Q: The target is myosin light chain 1 from Saccharomycetales: MSATRANKDIFTLFDKKGQGAIAKDSLGDYLRAIGYNPTNQLVQDIINADSSLRDASSLTLDQITGLIEVNEKELDATTKAKTEDFVKAFQVFDKESTGKVSVGDLRYMLTGLGEKLTDAEVDELLKGVEVDSNGEIDYKKFIEDVLRQ

The starting minibinder is: SVEGMSAAERQEKARELALEVAKDKSMSFEQKEERLEQIFKEYYGDDEGEIIANWFLIFLLKAR

Here is the predicted structure of the unmutated complex.
């Protein structure tokens, strides 16, 4: 697949110094940011299959576009992110393994990390989400609702 | 260092540190991303910590 505008915009976020290349060690994170979900082993297999990638310390957008095209079948198979994959991340915030997360914790993460939602945007995202008497939500259901959108 | 911590103690400390990162208005997006990865690798090990950090950040991108 040719690089899209979104893929180029995301590449720019990873290219912190504006050098036209990102660290090879960031390839996995970049592929995940653009919608693939490869294991670290698949990323390593992709790198090791091509001597120009194996020997490089950084990768240009053209090199990344090329490796995606060469490995399209394997990478496309990883595009179906599952609820269970994201549950692992939320388990950090679920000390007693109740399946619940505090709305307060979630709001801090959504408003403080990534592309920062405003409090109003979080309110809209949580509209219709059942909050229990302890101020907690079922994060598996929340993840499913986000992924359905 | 996480030496001598139970799994539950590691989880709670990782949660606390991740929330501190989220609340820190002085950090850039890139600084927060790097710090979260460091925290999760330290408290869950390099392999599992990387998995947690990657899915967490991907979820935040999808929630927009």
């Amino acid at each position: 697949m040719s690089a899209t505008r979104a893929n180029k915009d995301i590449f720019t976020l990873f290219d912190k110094k504006g050098q036209g290349a990102i660290a090879k060690d960031s390839l996995g994170d970049y592929l995940r940011a653009i919608g693939y979900n490869p294991t670290n082993q698949l990323v390593q297999d992709i790198i090791n299959a091509d001597s120009s990638l194996r020997d490089a310390s950084s990768l240009t957008l053209d090199q990344i576009t090329g490796l995606i095209e060469v490995n399209e079948k394997e990478l496309d198979a990883t595009t179906k992110a599952k609820t269970e994959d994201f549950v692992k991340a939320f388990q950090v915030f679920d000390k007693e393994s109740t399946g619940k997360v505090s709305v307060g914790d979630l709001r801090y993460m959504l408003t403080g990390l990534g592309e920062k939602l405003t409090d109003a945007e979080v309110d809209e995202l949580l509209k219709g989400v059942e909050v229990d008497s302890n101020g907690e939500i079922d994060y598996k259901k929340f993840i499913e609702d986000v992924l359905r959108q | 260092s996480v030496e001598g911590m139970s799994a539950a103690e590691r989880q709670e400390k990782a949660r606390e540190l991740a929330l501190e990162v989220a609340k820190d208005k002085s950090m850039s997006f890139e600084q927060k991303e790097e710090r979260l990865e460091q925290i999760f690798k330290e408290y869950y090990g390099d392999d599992e910590g990387e998995i947690i950090a990657n899915w967490f950040l991907i979820f935040l991108l999808k929630a927009r």

A: All structures and binding effects discussed here are predicted, not measured.

Q: In binder helix 1, L19 rests against the target's F93 and D105. Does binding get better or worse with L19K?

A: Worse, the prediction says. No reliable pose emerges, but a charged lysine probably makes a poor partner for the F93 ring.

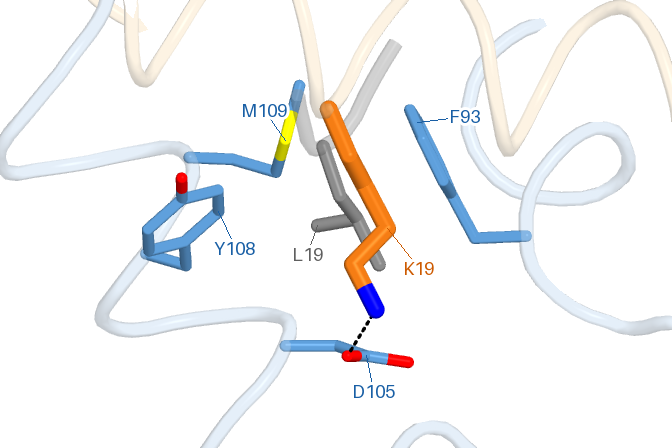
L19K beside target F93, D105, Y108 and M109, with the old side chain gray, the new one orange and target residues blue. The close-ups each come from a single predicted structure, whose polar contacts are dashed; some don't hold up in repeat predictions, and the text doesn't count them.

Q: F59, in helix 3, nestles among target F86, F90, F142, I143 and V146. Does F59Y gain or lose affinity?

A: It loses predicted affinity, and its placement is uncertain. Such an oily pocket may offer the added hydroxyl no hydrogen-bond partner.

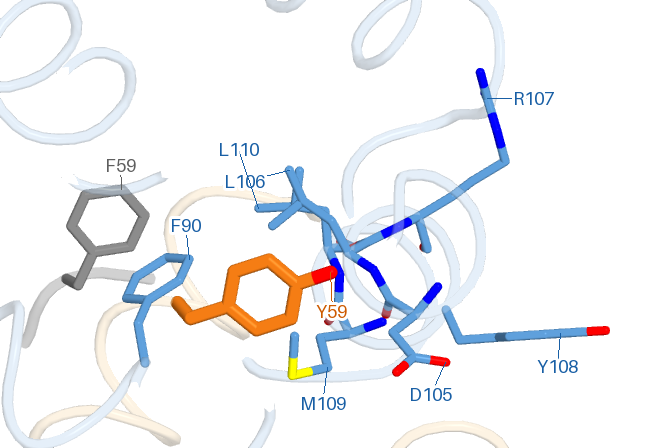
F59Y laid onto the earlier pose, near target F90 and D105 through L110.

Q: R15, in helix 1, touches target F93 and forms a salt bridge with D105. F56, in helix 3, meets target A89, F93, M109 and L113. Does R15K with F56Y hold on more tightly?

A: Seemingly not; its modelled grip loosens, with no dependable pose. Lysine's shorter reach or a buried tyrosine hydroxyl could be responsible.

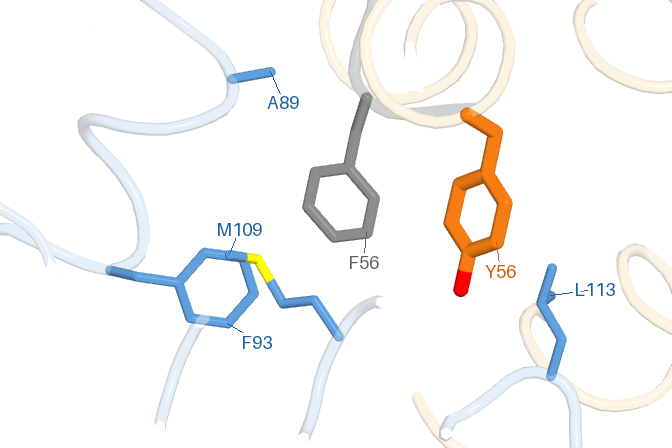
F56Y among target A89, F93, M109 and L113.

Q: A14, in helix 1, grazes target V92, while E30, in helix 2, lies against target K16. Is a candidate with A14F and E30V a stronger or weaker binder?

A: Far weaker, by prediction, so the start remains our reference for comparison. Without a trustworthy pose, crowding by phenylalanine and loss of a favorable charge are only guesses.

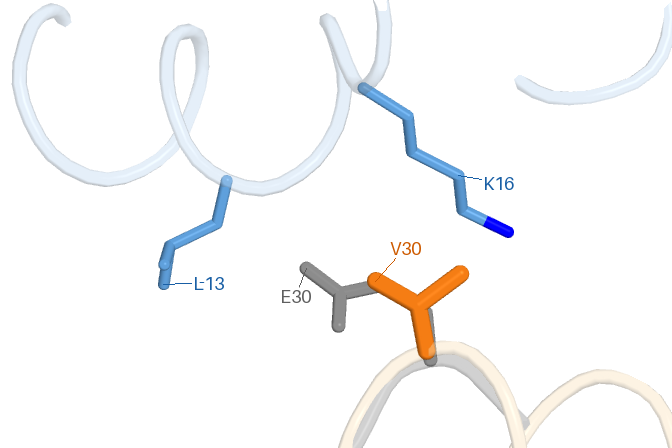
E30V laid onto the earlier pose, near target L13 and K16.

Q: W55, in helix 3, touches target N37, A81, D85 and F86. What does W55A do to the strength of the complex?

A: It strengthens the modelled complex greatly and becomes the reference. Alanine keeps the D85 and F86 contacts, and binder I51 now reaches D85, though binder N54 and K62 lose contacts. Removing the bulky ring probably lets the helix settle better.

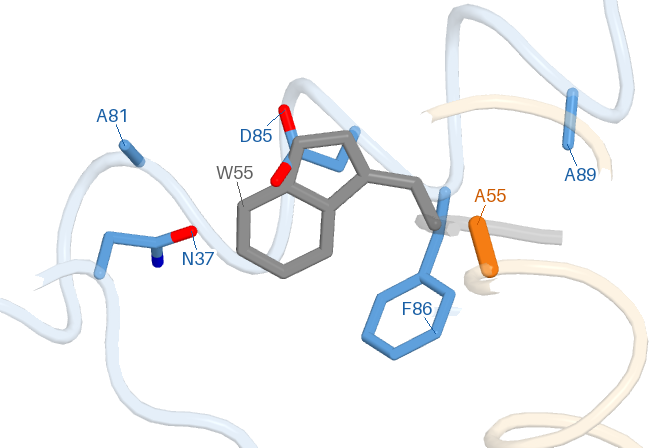
W55A beside target N37, A81, D85, F86 and A89.

Q: E48, in helix 3, leans on target K88 and forms a salt bridge with it. Is E48D harmful or helpful?

A: Neither; it is computed as roughly neutral and is not kept. The shorter aspartate loses the packing but retains the salt bridge, which may be enough.

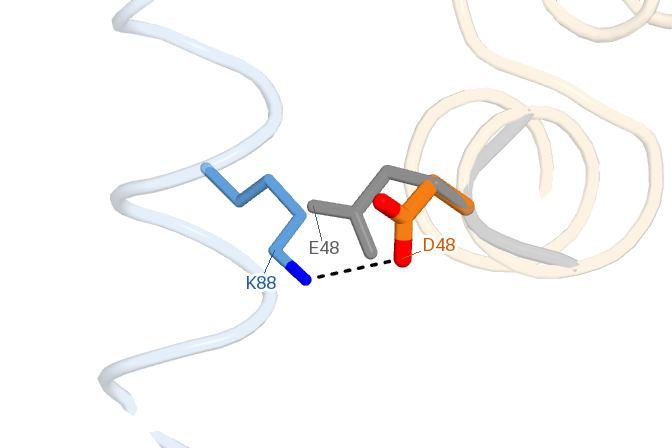
E48D beside target K88, with the old binder laid onto the new pose.

Q: Binder F56 now contacts target A89, F93 and M109. Is binding better or worse with F56L?

A: Better, as modelled, and this becomes the reference. Leucine still meets F93 and M109. Binder A18 and L60 gain contacts with those two respectively, and binder Q11 gains a hydrogen bond to target V92's backbone. A smaller hydrophobic side chain may let its neighbors fit more closely.

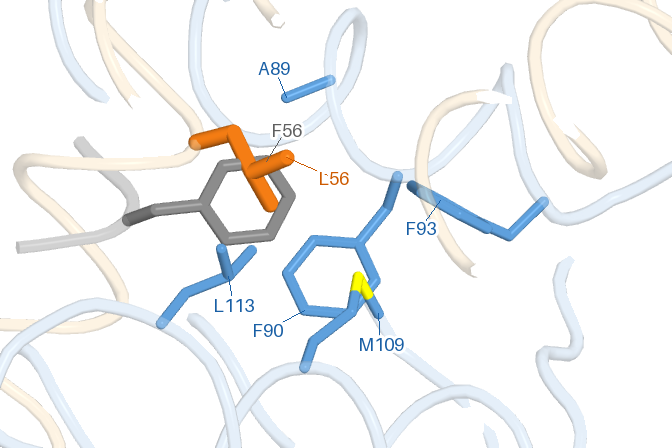
F56L among target A89, F90, F93, M109 and L113.

Q: A22, in helix 1, touches target G112 and L113. K32, in helix 2, hydrogen-bonds to G112's backbone and meets L113, but sits near the target's like-charged K116. Does A22T with K32S gain or lose affinity?

A: It is predicted to lose affinity. Threonine reaches target Y108, M109 and L113, while serine only brushes L113 and G114. Losing the G112 bond, or crowding at position 22, may outweigh any relief from repulsion.

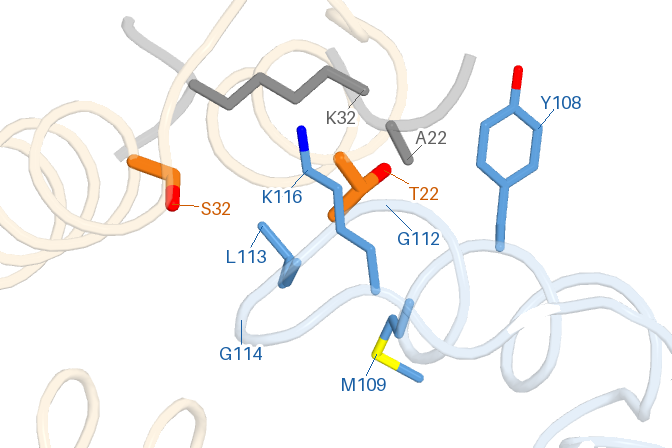
A22T and K32S near target Y108, M109, G112, L113, G114 and K116.

Q: Q11, in helix 1, hydrogen-bonds to the target backbone at Q91, V92 and D94, and rests on V92 and K95. Does Q11D tighten the hold?

A: Seemingly not; the predicted grip loosens sharply. Aspartate merely skims V92. It is shorter and lacks glutamine's hydrogen-bond donor, which likely explains the vanished bonds.

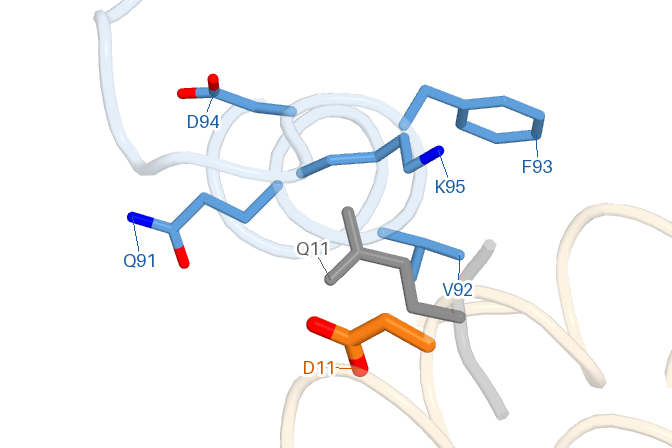
Q11D beside target Q91 through K95.

Q: F29, in helix 2, touches target G114, and L61, in helix 3, touches G114 and E115. Is F29N with L61N stronger or weaker than the reference?

A: Stronger in the model, and both substitutions carry forward. N29 hydrogen-bonds to target K116, and N61 to E115's backbone. Binder E33 also gains a bond to target N40. Polar amides seem to suit the target loop around E115, though neither substitution can be credited alone.

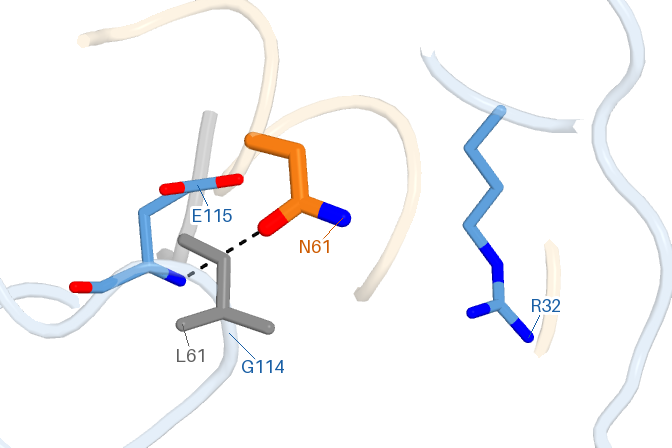
L61N near target R32, G114 and E115.

Q: Binder Q11 now touches target V92 and bonds to its backbone, while binder L56 meets target F93 and M109. What does Q11E with L56F do to the complex?

A: It weakens the predicted complex greatly. Phenylalanine adds contacts with target A89 and F90, but glutamate loses the backbone bond and hardly reaches V92 or K95. Both the missing donor and the restored bulk may contribute.

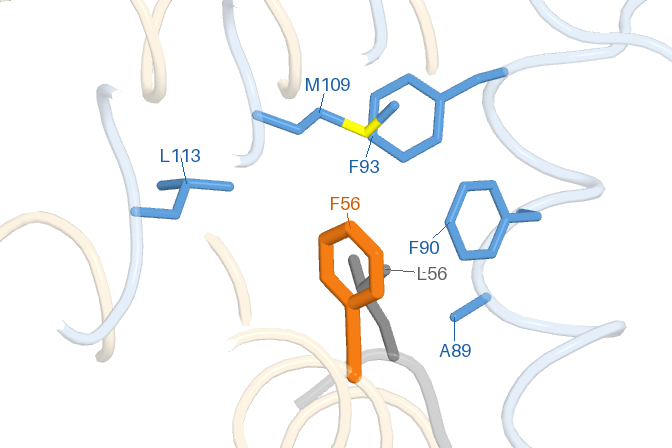
L56F among target A89, F90, F93, M109 and L113.

Q: Is Q11F, replacing that same link to target V92, harmful or helpful?

A: Harmful, by prediction. The ring lies against target K95 but cannot make the backbone bond, again suggesting that glutamine's amide matters.

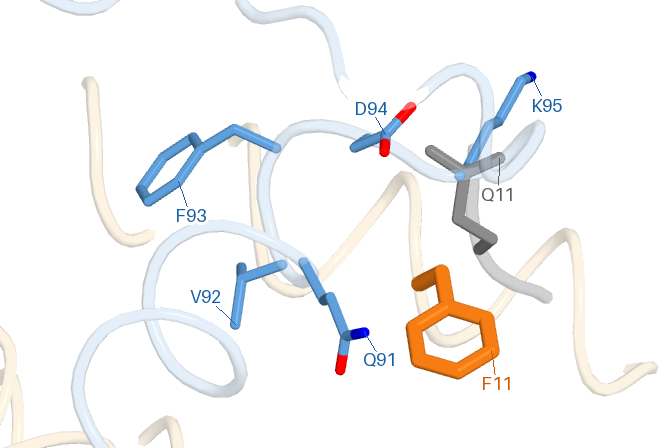
Q11F beside target Q91 through K95.

Q: E50, in helix 3, has no lasting target contact in the reference. Does binding to the target improve or decline with E50S?

A: Most likely neither, as computed, so the reference stays. Serine finds no steady partner either, which may explain the tolerance, although binder R64 gains a salt bridge with target E115.

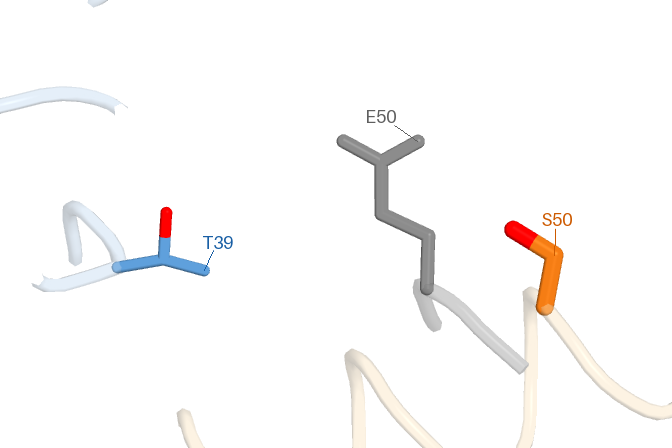
E50S near target T39.

Q: E12, in helix 1, only brushes target K95. Does E12W gain or lose affinity?

A: Neither; predicted affinity is conserved, and the substitution is not kept. Tryptophan rests on K95, while binder E33 parts from target N40, so the changes may offset each other.

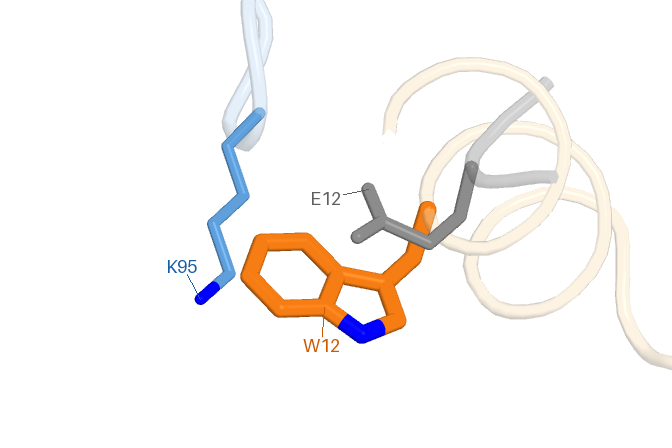
E12W beside target K95.

Q: Binder A14 grazes target V92, and I52, in helix 3, sits against target K88, A89 and V92. Does A14L with I52K hold more tightly?

A: Seemingly not; its modelled grip is far looser. Leucine still just grazes V92, and lysine scarcely meets K88 and A89. The pose shifts, and binder E48 loses its salt bridge. A positive charge replacing a hydrophobic contact beside K88 is a plausible cause, though not an isolated one.

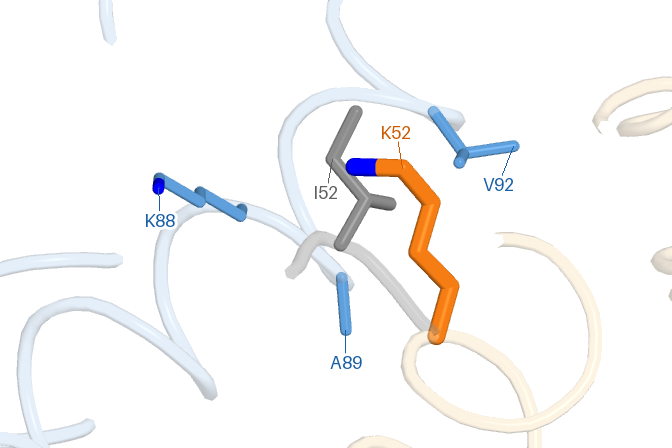
I52K near target K88, A89 and V92.

Q: L36, in helix 2, touches target L113, and binder A55 touches target D85 and F86. Is the candidate with L36A and A55T stronger or weaker?

A: It is expected to be much weaker. A36 loses contact, while T55 adds target A89 and binder I51 leaves D85. A gap at 36, crowding at 55, or both could explain it.

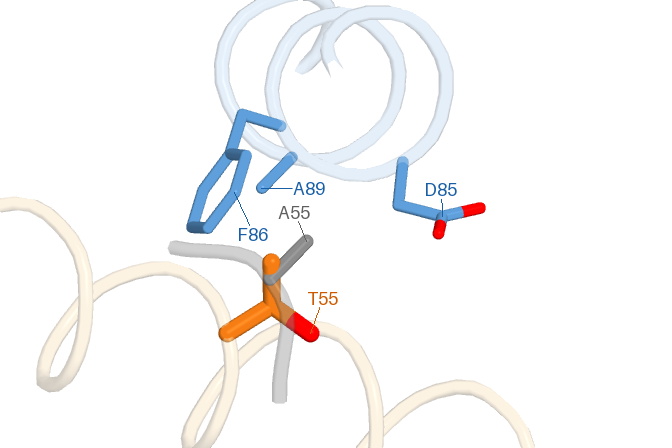
A55T beside target D85, F86 and A89.

Q: What does A55W alone, at that same spot on target D85 and F86, do to the complex?

A: It weakens the computed complex. Tryptophan adds target N37, but binder I51 loses D85 and binder E33 loses target N40. Bulk here appears to cost contacts elsewhere.

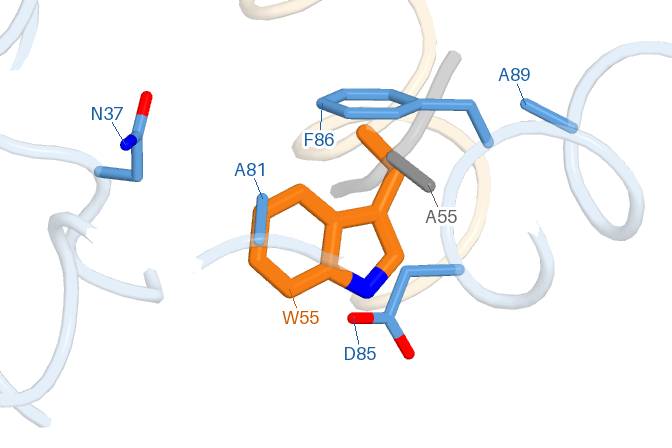
A55W beside target N37, A81, D85, F86 and A89.

Q: Which candidate ranks best overall?

A: The one carrying F29N, W55A, F56L and L61N, predicted to bind far better than the start: SVEGMSAAERQEKARELALEVAKDKSMSNEQKEERLEQIFKEYYGDDEGEIIANALLIFLNKAR

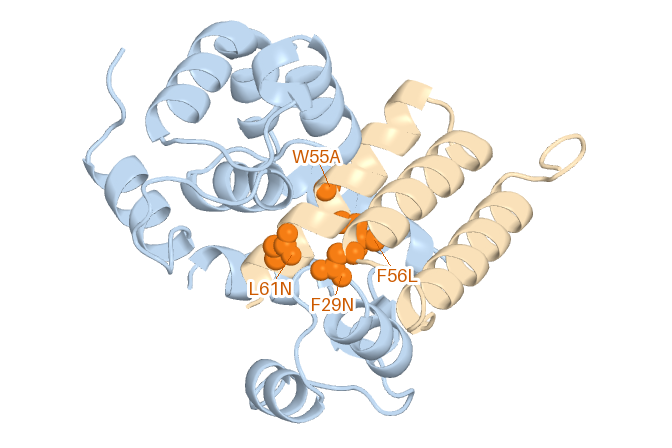
The whole final complex, with the target pale blue, the binder pale orange and side chains that differ from the start as orange spheres.

Q: What does this target want from a binder?

A: The predictions favor a hydrophobic face of well-matched sizes. On the binder, that means phenylalanine at 59 in the pocket around target F86 and F90, leucines at 19 and 56 against target F93, and a small alanine at 55. Binder L36 and I52 probably help too, though that evidence comes from paired substitutions.

Around this face, they favor glutamine at 11 for bonding to the target backbone and, taken together, asparagines at 29 and 61. Binder R15 and K32 seem worth keeping, while 12, 48 and 50 tolerate the substitutions tried. They disfavor extra bulk at 55 or 56, a charge or hydroxyl in the hydrophobic face, and trading the amide at 11 for an acid or a ring.